The target is a bacterial HEPN domain-containing protein.

Target sequence: MNEQLQKYARDTLKVGLAKLPEGHQMIFKRMYSHNNLELPMNDVVDSIECEKLDWAMEQVQRSLGKLR

Starting nanobody, numbered sequentially along the chain: EVQLVESGGGLVQPGGSLRLSCAASGRNIIILNAAWFRQAPGQEREFVAGIIIIIDNRLYADSVRGRFTNSRDNSKNTLYLQMNSLRAEDTAVYYCAAFIRTYSSSGSTYTSRYYWGQGTLVTVSS

Here is the predicted structure of the unmutated complex.
Amino acid sequence: MNEQLQKYARDTLKVGLAKLPEGHQMIFKRMYSHNNLELPMNDVVDSIECEKLDWAMEQVQRSLGKLR
Amino acid sequence: EVQLVESGGGLVQPGGSLRLSCAASGRNIIILNAAWFRQAPGQEREFVAGIIIIIDNRLYADSVRGRFTNSRDNSKNTLYLQMNSLRAEDTAVYYCAAFIRTYSSSGSTYTSRYYWGQGTLVTVSS
Repeated sequence: MNEQLQKYARDTLKVGLAKLPEGHQMIFKRMYSHNNLELPMNDVVDSIECEKLDWAMEQVQRSLGKLR
Repeated sequence: EVQLVESGGGLVQPGGSLRLSCAASGRNIIILNAAWFRQAPGQEREFVAGIIIIIDNRLYADSVRGRFTNSRDNSKNTLYLQMNSLRAEDTAVYYCAAFIRTYSSSGSTYTSRYYWGQGTLVTVSS
């Protein structure tokens, strides 16, 4: 994944996460923050390894599809 | 064997308009989000416009805001970029990228990843 696509993917995650309930946001943070729950969500997203971006995107897209 | 194919590029005068298409082909696919990028000679590929489909969230680069509009046709797995008030600096190869979920033939499993198109050339010149 090239750098411009990575930047777009991270920006898309940030937008999608902000639309989810706080509980879903906290679950995501627990998965990707390496137990540093004090980090702002945007920093957590920026720290996600490139190899995990597709899976993270799928999880957010799936959660958006299930909003209650 | 998912493919993205852009079309609609060409030569246009400054102030003119073009409509680009990005068609996704493949069996058992769903487009989850998509974006347009462009690359001028000697430049890095840059983001132009994007859409997160489930929430209808649209994003635009500052340089195209108000001139370009992205849209989609669900029935055809096709995304569009309407480009108005074109300028010489819009000259570039335009690429689409899409995050696509592909289901197995049974529908019981899936994978999701980004795909790139091959590009379509837009030339804005007198």

All structures and binding changes here are a computer model's predictions, not measurements.

## Mutant 1

In the starting binder, Asn57 (CDR2) grazes target Val15, while Tyr110 (CDR3) hydrogen-bonds to target Glu58 and Arg62. How does Asn57Arg with Tyr110Arg fare?

Prediction: The mutant is superior by the score and becomes the running best. Arg57 rests against Val15, and Arg110 forms a salt bridge with Glu58. These gains may outweigh placing positive charges near target Lys19 and Arg62, though neither swap is tested alone.

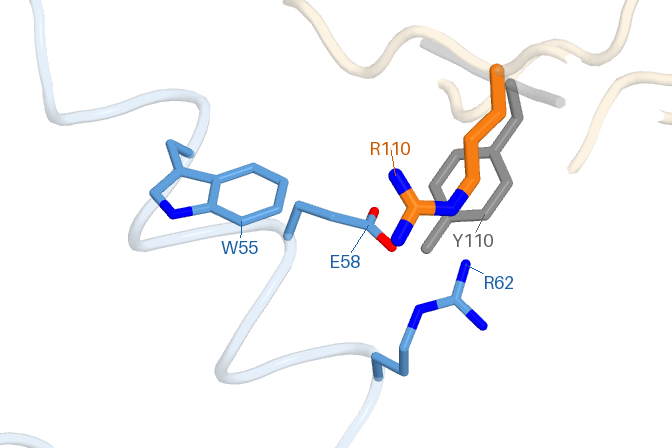
Tyr110Arg beside Trp55, Glu58 and Arg62, with the old side chain gray, the new one orange and target residues blue. The close-ups each come from a single predicted structure, whose polar contacts are dashed; some don't hold up in repeat predictions, and the text doesn't count them.

## Mutant 2

The binder's Ser112 (CDR3) hydrogen-bonds to target Glu58. What does Ser112Tyr do?

Prediction: By the score, it is inferior to the running best. Tyr112 touches Glu58 without the hydrogen bond, and binder Arg101 and Arg110 both lose their salt bridges to it. The ring probably crowds this polar cluster.

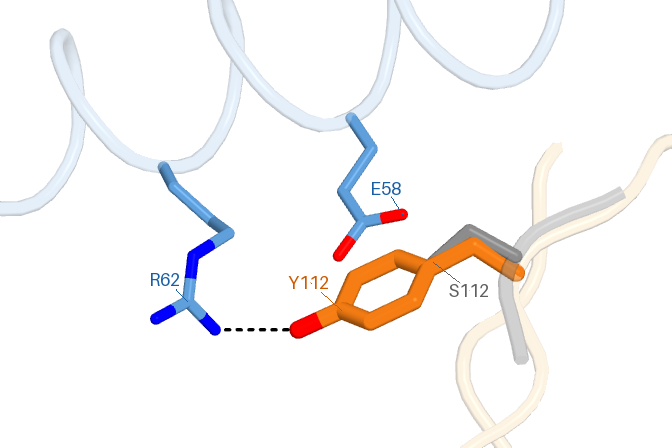
Ser112Tyr with target Glu58 and Arg62.

## Mutant 3

Binder Leu59 (CDR2) brushes target Tyr8, and Arg110 pairs with Glu58. What follows from Leu59Glu plus Arg110Pro?

Prediction: This pair is far inferior by the score, and the model cannot place the binder reliably. Proline removes a charge and constrains the loop, while glutamate brings a charge near an aromatic ring; either could be responsible.

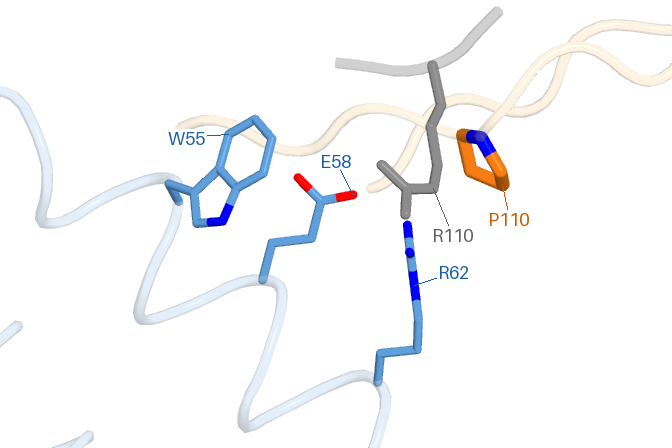
Arg110Pro with target Trp55, Glu58 and Arg62.

## Mutant 4

Binder Ile54 (CDR2) touches target Leu64 and Arg68, with a backbone hydrogen bond to the latter; Thr109 (CDR3) has no consistent partner. How do Ile54Ala and Thr109Tyr compare?

Prediction: Superior by the score, this mutant becomes the running best. Ala54 keeps only Leu64, Tyr109 makes no stable contact in this model, and binder Tyr114 trades target Met57 for Met1. The contacts do not explain the gain.

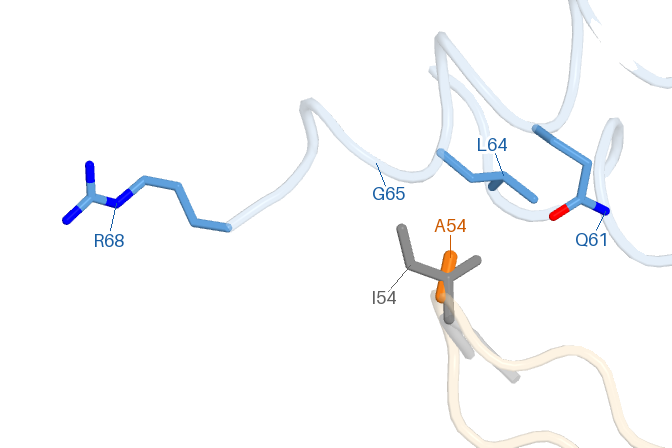
Ile54Ala with target Gln61, Leu64, Gly65 and Arg68.

## Mutant 5

Binder Ile52 (CDR2) lies against target Thr12 and Val15, and Arg110 bridges to Glu58. What happens with Ile52Val and Arg110Thr?

Prediction: The result is far inferior by the score. Val52 reaches Thr12 but not Val15, and Thr110 has no lasting contact. Shorter reach and the lost salt bridge may both contribute.

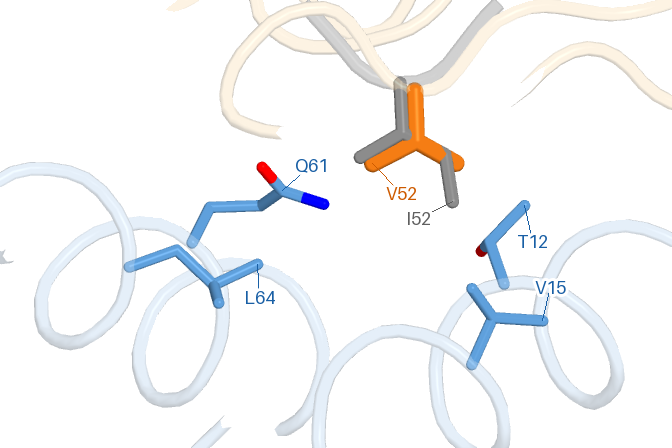
Ile52Val with target Thr12, Val15, Gln61 and Leu64.

## Mutant 6

The binder's Phe99 (CDR3) sits against target Asp54, Met57 and Glu58, and Ser112 hydrogen-bonds to Glu58. Where do Phe99Trp and Ser112Gly leave the design?

Prediction: It is about level by the score, so the running best stands. Trp99 keeps all three partners and adds a hydrogen bond to Asp54, while Gly112 bonds to Glu58 through its backbone. An aromatic ring at 99 and a small residue at 112 seem to preserve the arrangement.

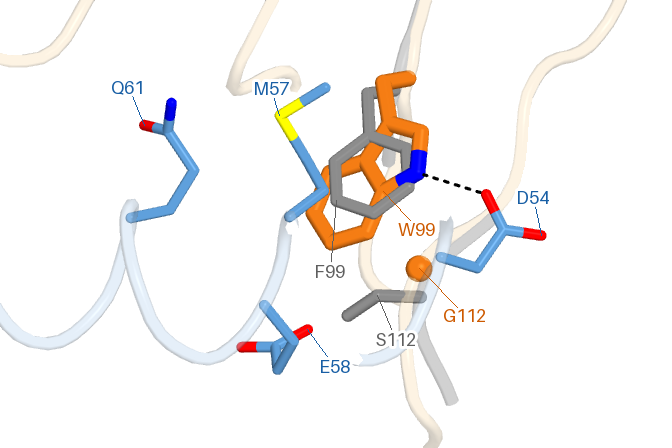
Phe99Trp and Ser112Gly with target Asp54, Met57, Glu58 and Gln61.

## Mutant 7

Binder Leu32 (CDR1) touches target Gln61, and Ile55 (CDR2) touches Lys19 and Leu64. What comes of Leu32Tyr with Ile55Gln?

Prediction: The mutant is far inferior by the score, with no dependable docked structure. Tyrosine may be too bulky, or glutamine too polar to replace isoleucine against Leu64.

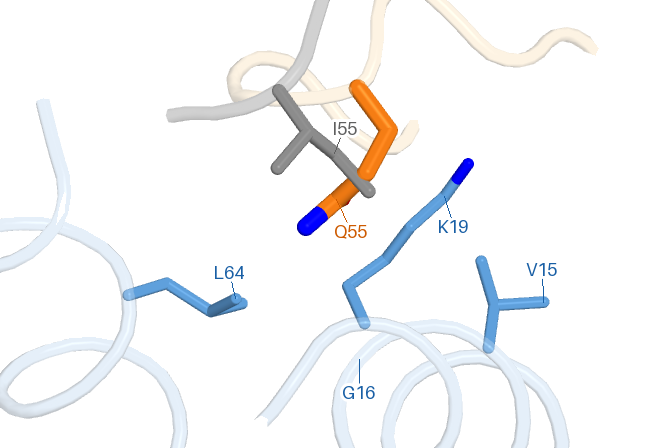
Ile55Gln with target Val15, Gly16, Lys19 and Leu64.

## Mutant 8

Binder Arg57 rests on target Val15, and Ser112 hydrogen-bonds to Glu58. How do Arg57Lys and Ser112Asn fare?

Prediction: By the score, they are far inferior. Lys57 still meets Val15, but Asn112 touches Glu58 without a hydrogen bond, and binder Tyr114 loses target Ala9. The missing bond echoes Ser112Tyr, though lysine may share the blame.

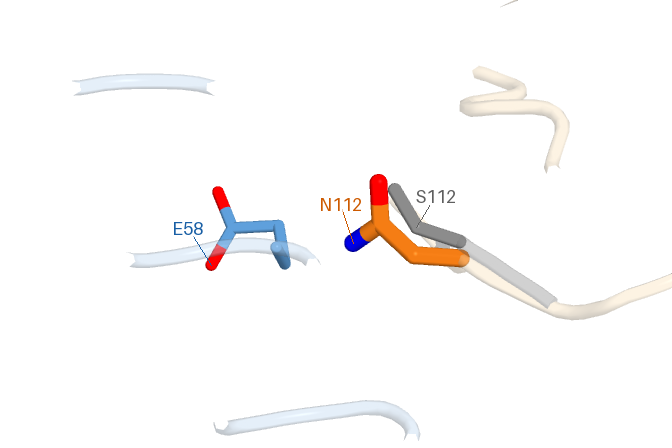
Ser112Asn with target Glu58.

## Mutant 9

Binder Ile55 contacts target Lys19 and Leu64, while Ser112 bonds to Glu58. What is the effect of Ile55Lys plus Ser112Leu?

Prediction: This combination is far inferior by the score, and its placement is uncertain. Lys55 could repel Lys19, and leucine adds bulk beside Glu58 with no hydroxyl to offer.

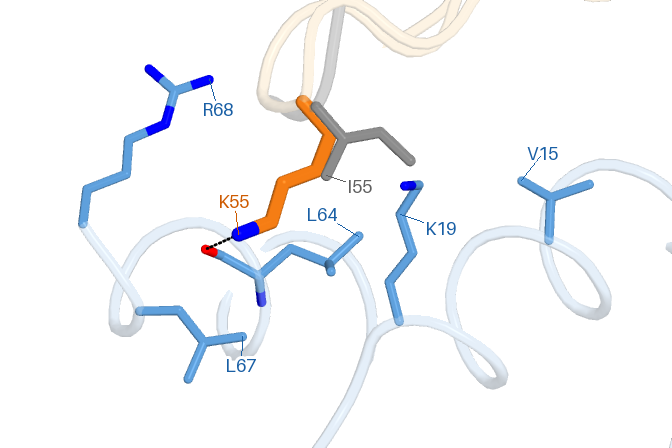
Ile55Lys with target Val15, Lys19, Leu64, Leu67 and Arg68.

## Mutant 10

The backbone of binder Ala34 (CDR1) hydrogen-bonds to target Tyr8, and Tyr114 (CDR3) covers Met1, Leu5 and Ala9. What about Ala34Tyr with Tyr114Val?

Prediction: Far inferior by the score, the mutant yields no trustworthy complex. A ring at 34 might crowd Tyr8, while valine probably covers less of the nonpolar patch.

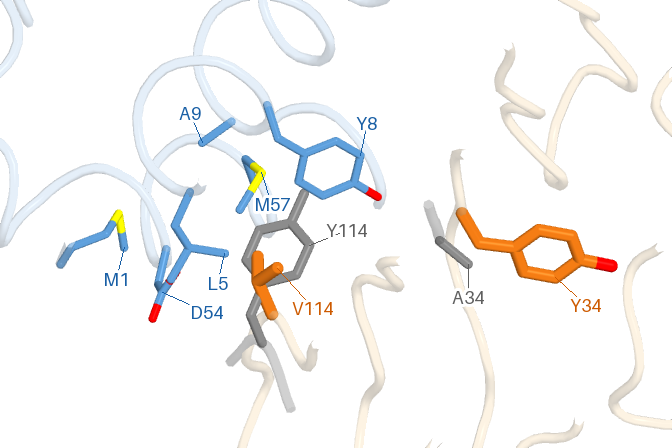
Tyr114Val and Ala34Tyr with target Met1, Leu5, Tyr8, Ala9, Asp54 and Met57.

## Mutant 11

Binder Phe99 lies across target Asp54, Met57 and Glu58. What does Phe99Ile do alone?

Prediction: It is far inferior by the score, and the model finds no convincing fit. Since tryptophan was tolerated alongside Ser112Gly, this site probably needs a broad, flat ring more than hydrophobicity alone.

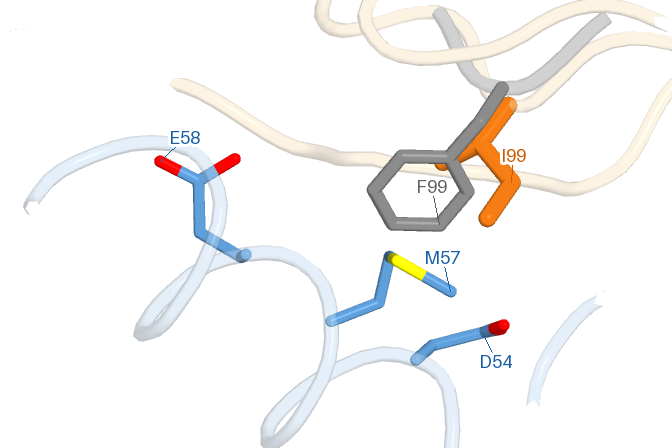
Phe99Ile laid onto the earlier design's pose, with target Asp54, Met57 and Glu58.

## Mutant 12

Binder Leu32 meets target Gln61, and Phe99 meets Asp54, Met57 and Glu58. How does Leu32Pro with Phe99Ser compare?

Prediction: The pair is far inferior by the score and cannot be docked with confidence. Losing the ring may suffice, as with Phe99Ile, so proline's effect remains unknown.

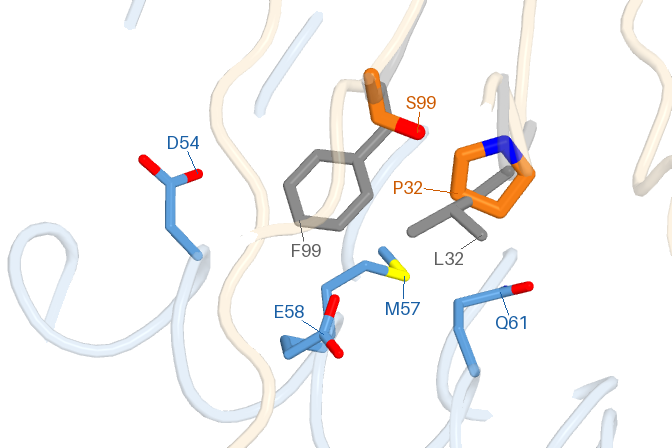
Phe99Ser and Leu32Pro laid onto the earlier design's pose, with target Asp54, Met57, Glu58 and Gln61.

## Mutant 13

Binder Ile52 touches target Thr12 and Val15. What does Ile52Gln bring?

Prediction: This single swap is superior by the score and joins the running best. Gln52 hydrogen-bonds to target Asp11 and Thr12. Binder Arg57 gains a salt bridge to Asp11, Ile55 picks up Val15, and Leu59 meets Tyr8 as Phe37 leaves it. The amide likely satisfies polar groups that isoleucine cannot.

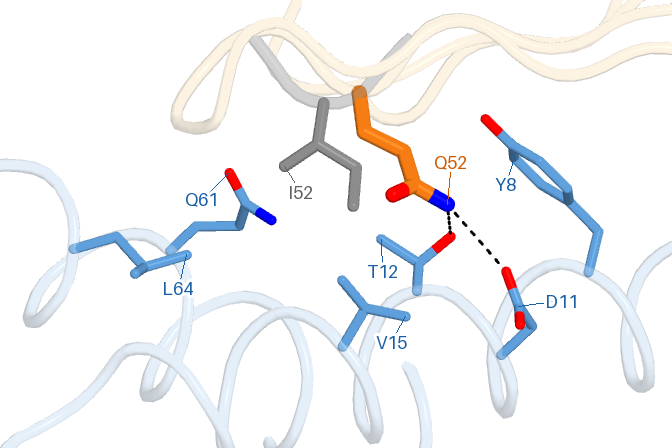
Ile52Gln with target Tyr8, Asp11, Thr12, Val15, Gln61 and Leu64.

## Mutant 14

In the running best, binder Tyr109 now leans on target Trp55 and Glu58, and Tyr114 on Leu5, Ala9 and Met57. What follows from Tyr109Arg and Tyr114Leu?

Prediction: By the score, the mutant is far inferior, and its binding mode is unresolved. Two aromatic surfaces disappear together, and either may matter.

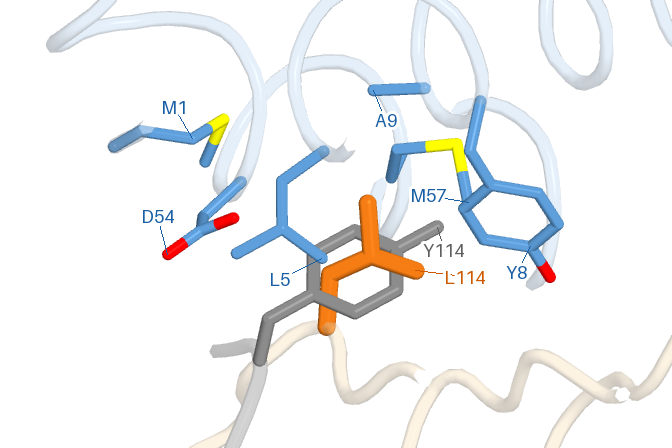
Tyr114Leu with target Met1, Leu5, Tyr8, Ala9, Asp54 and Met57.

## Mutant 15

Binder Asn33 (CDR1) touches target Thr12, and Ala54 touches Leu64. How do Asn33Ser and Ala54Leu fare?

Prediction: They are far inferior by the score. Ser33 only skims Tyr8, Thr12 and Met57. Leu54 adds Gln61 and Arg68, including a backbone hydrogen bond to Arg68, while binder Arg101 fits less closely against Glu58. Weaker contact at 33 or bulk at 54 may outweigh the additions.

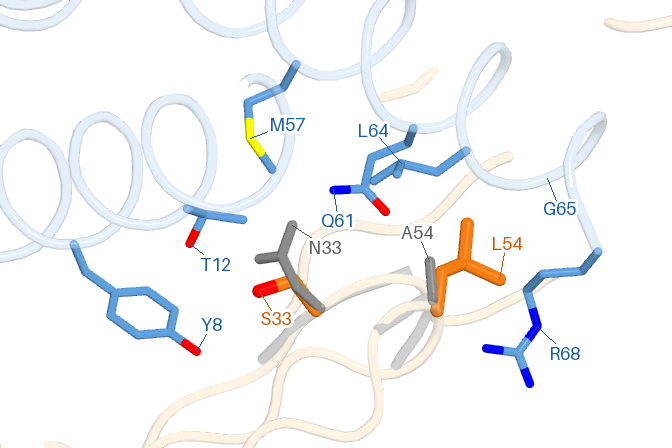
Ala54Leu and Asn33Ser with target Tyr8, Thr12, Met57, Gln61, Leu64 and Arg68.

## Mutant 16

Binder Arg101 (CDR3) forms a salt bridge with target Glu58, near Arg62, and Ser112 hydrogen-bonds to the same glutamate. What happens with Arg101Met plus Ser112Pro?

Prediction: The outcome is far inferior by the score, with no reliable placement. Both swaps remove polar partners of Glu58, and proline may also distort the loop.

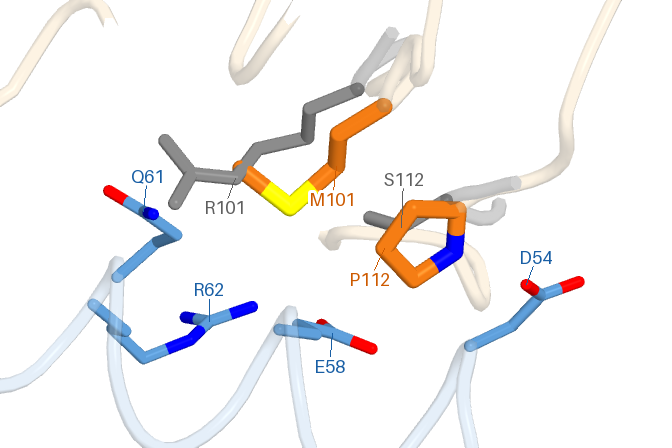
Arg101Met and Ser112Pro with target Asp54, Glu58, Gln61 and Arg62.

## Mutant 17

Binder Gln52 hydrogen-bonds to target Asp11 and Thr12. What does Gln52Phe do?

Prediction: It is far inferior by the score. Phe52 touches Thr12, Gly16 and Leu64 but makes neither hydrogen bond. Binder Arg57 loses Asp11, Asn33 loses Thr12, and Ile55 loses Val15. The ring apparently disrupts the network that glutamine supports.

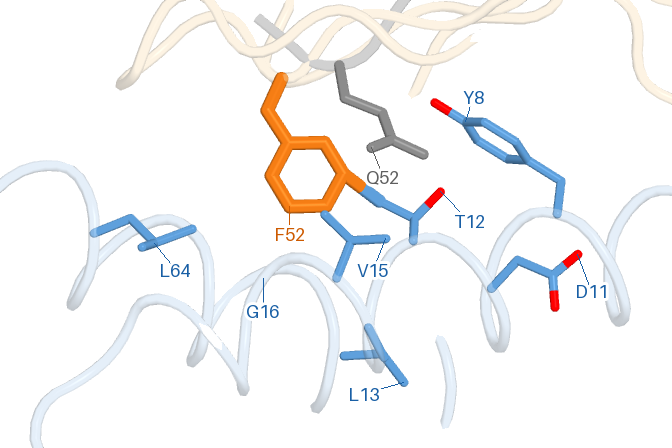
Gln52Phe with target Tyr8, Asp11, Thr12, Val15, Gly16 and Leu64.

## What the predictions favor

The overall best is mutant 13, carrying Ile52Gln, Ile54Ala, Asn57Arg, Thr109Tyr and Tyr110Arg. It is far superior to the start by the score, and its interface is confidently predicted.

Final sequence: EVQLVESGGGLVQPGGSLRLSCAASGRNIIILNAAWFRQAPGQEREFVAGIQIAIDRRLYADSVRGRFTNSRDNSKNTLYLQMNSLRAEDTAVYYCAAFIRTYSSSGSYRTSRYYWGQGTLVTVSS

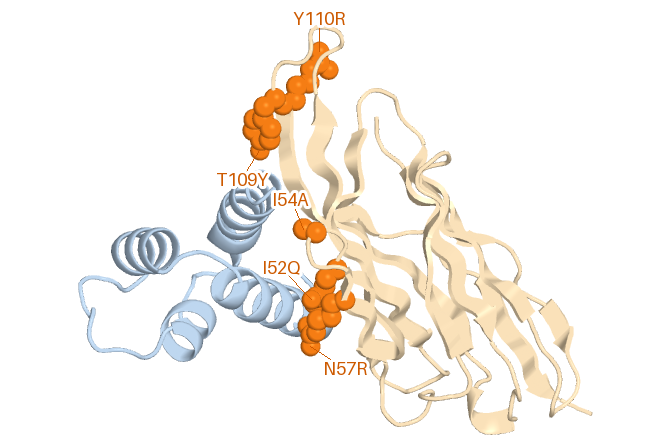
The final complex, with the target pale blue, the binder pale orange and side chains that differ from the start as orange spheres.

Along the target's helix from Leu5 to Val15, the predictions favor nonpolar cover with well-placed polar partners. Binder Phe37, Phe47, Tyr114 and Trp116 cover Leu5, Tyr8 and Ala9, while the backbones of Ala34 and Ile51 hydrogen-bond to Tyr8. Target Asp11 and Thr12 suit glutamine at binder position 52, supported by Arg57. Ile55 bridges target Val15, Lys19 and Leu64.

Around target Met57 and Glu58, the predictions favor an aromatic ring at binder position 99, a positive Arg101, and a small hydrogen-bonding residue at 112. Arg110 arrived in a superior pair, but its salt bridge is absent from the final model.

The clearest swaps to avoid are isoleucine at 99, phenylalanine at 52 and tyrosine at 112. Paired swaps also caution, less conclusively, against polar residues at 55, removing the ring at 114, bulk at 34 or 54, and prolines in the contacting loops.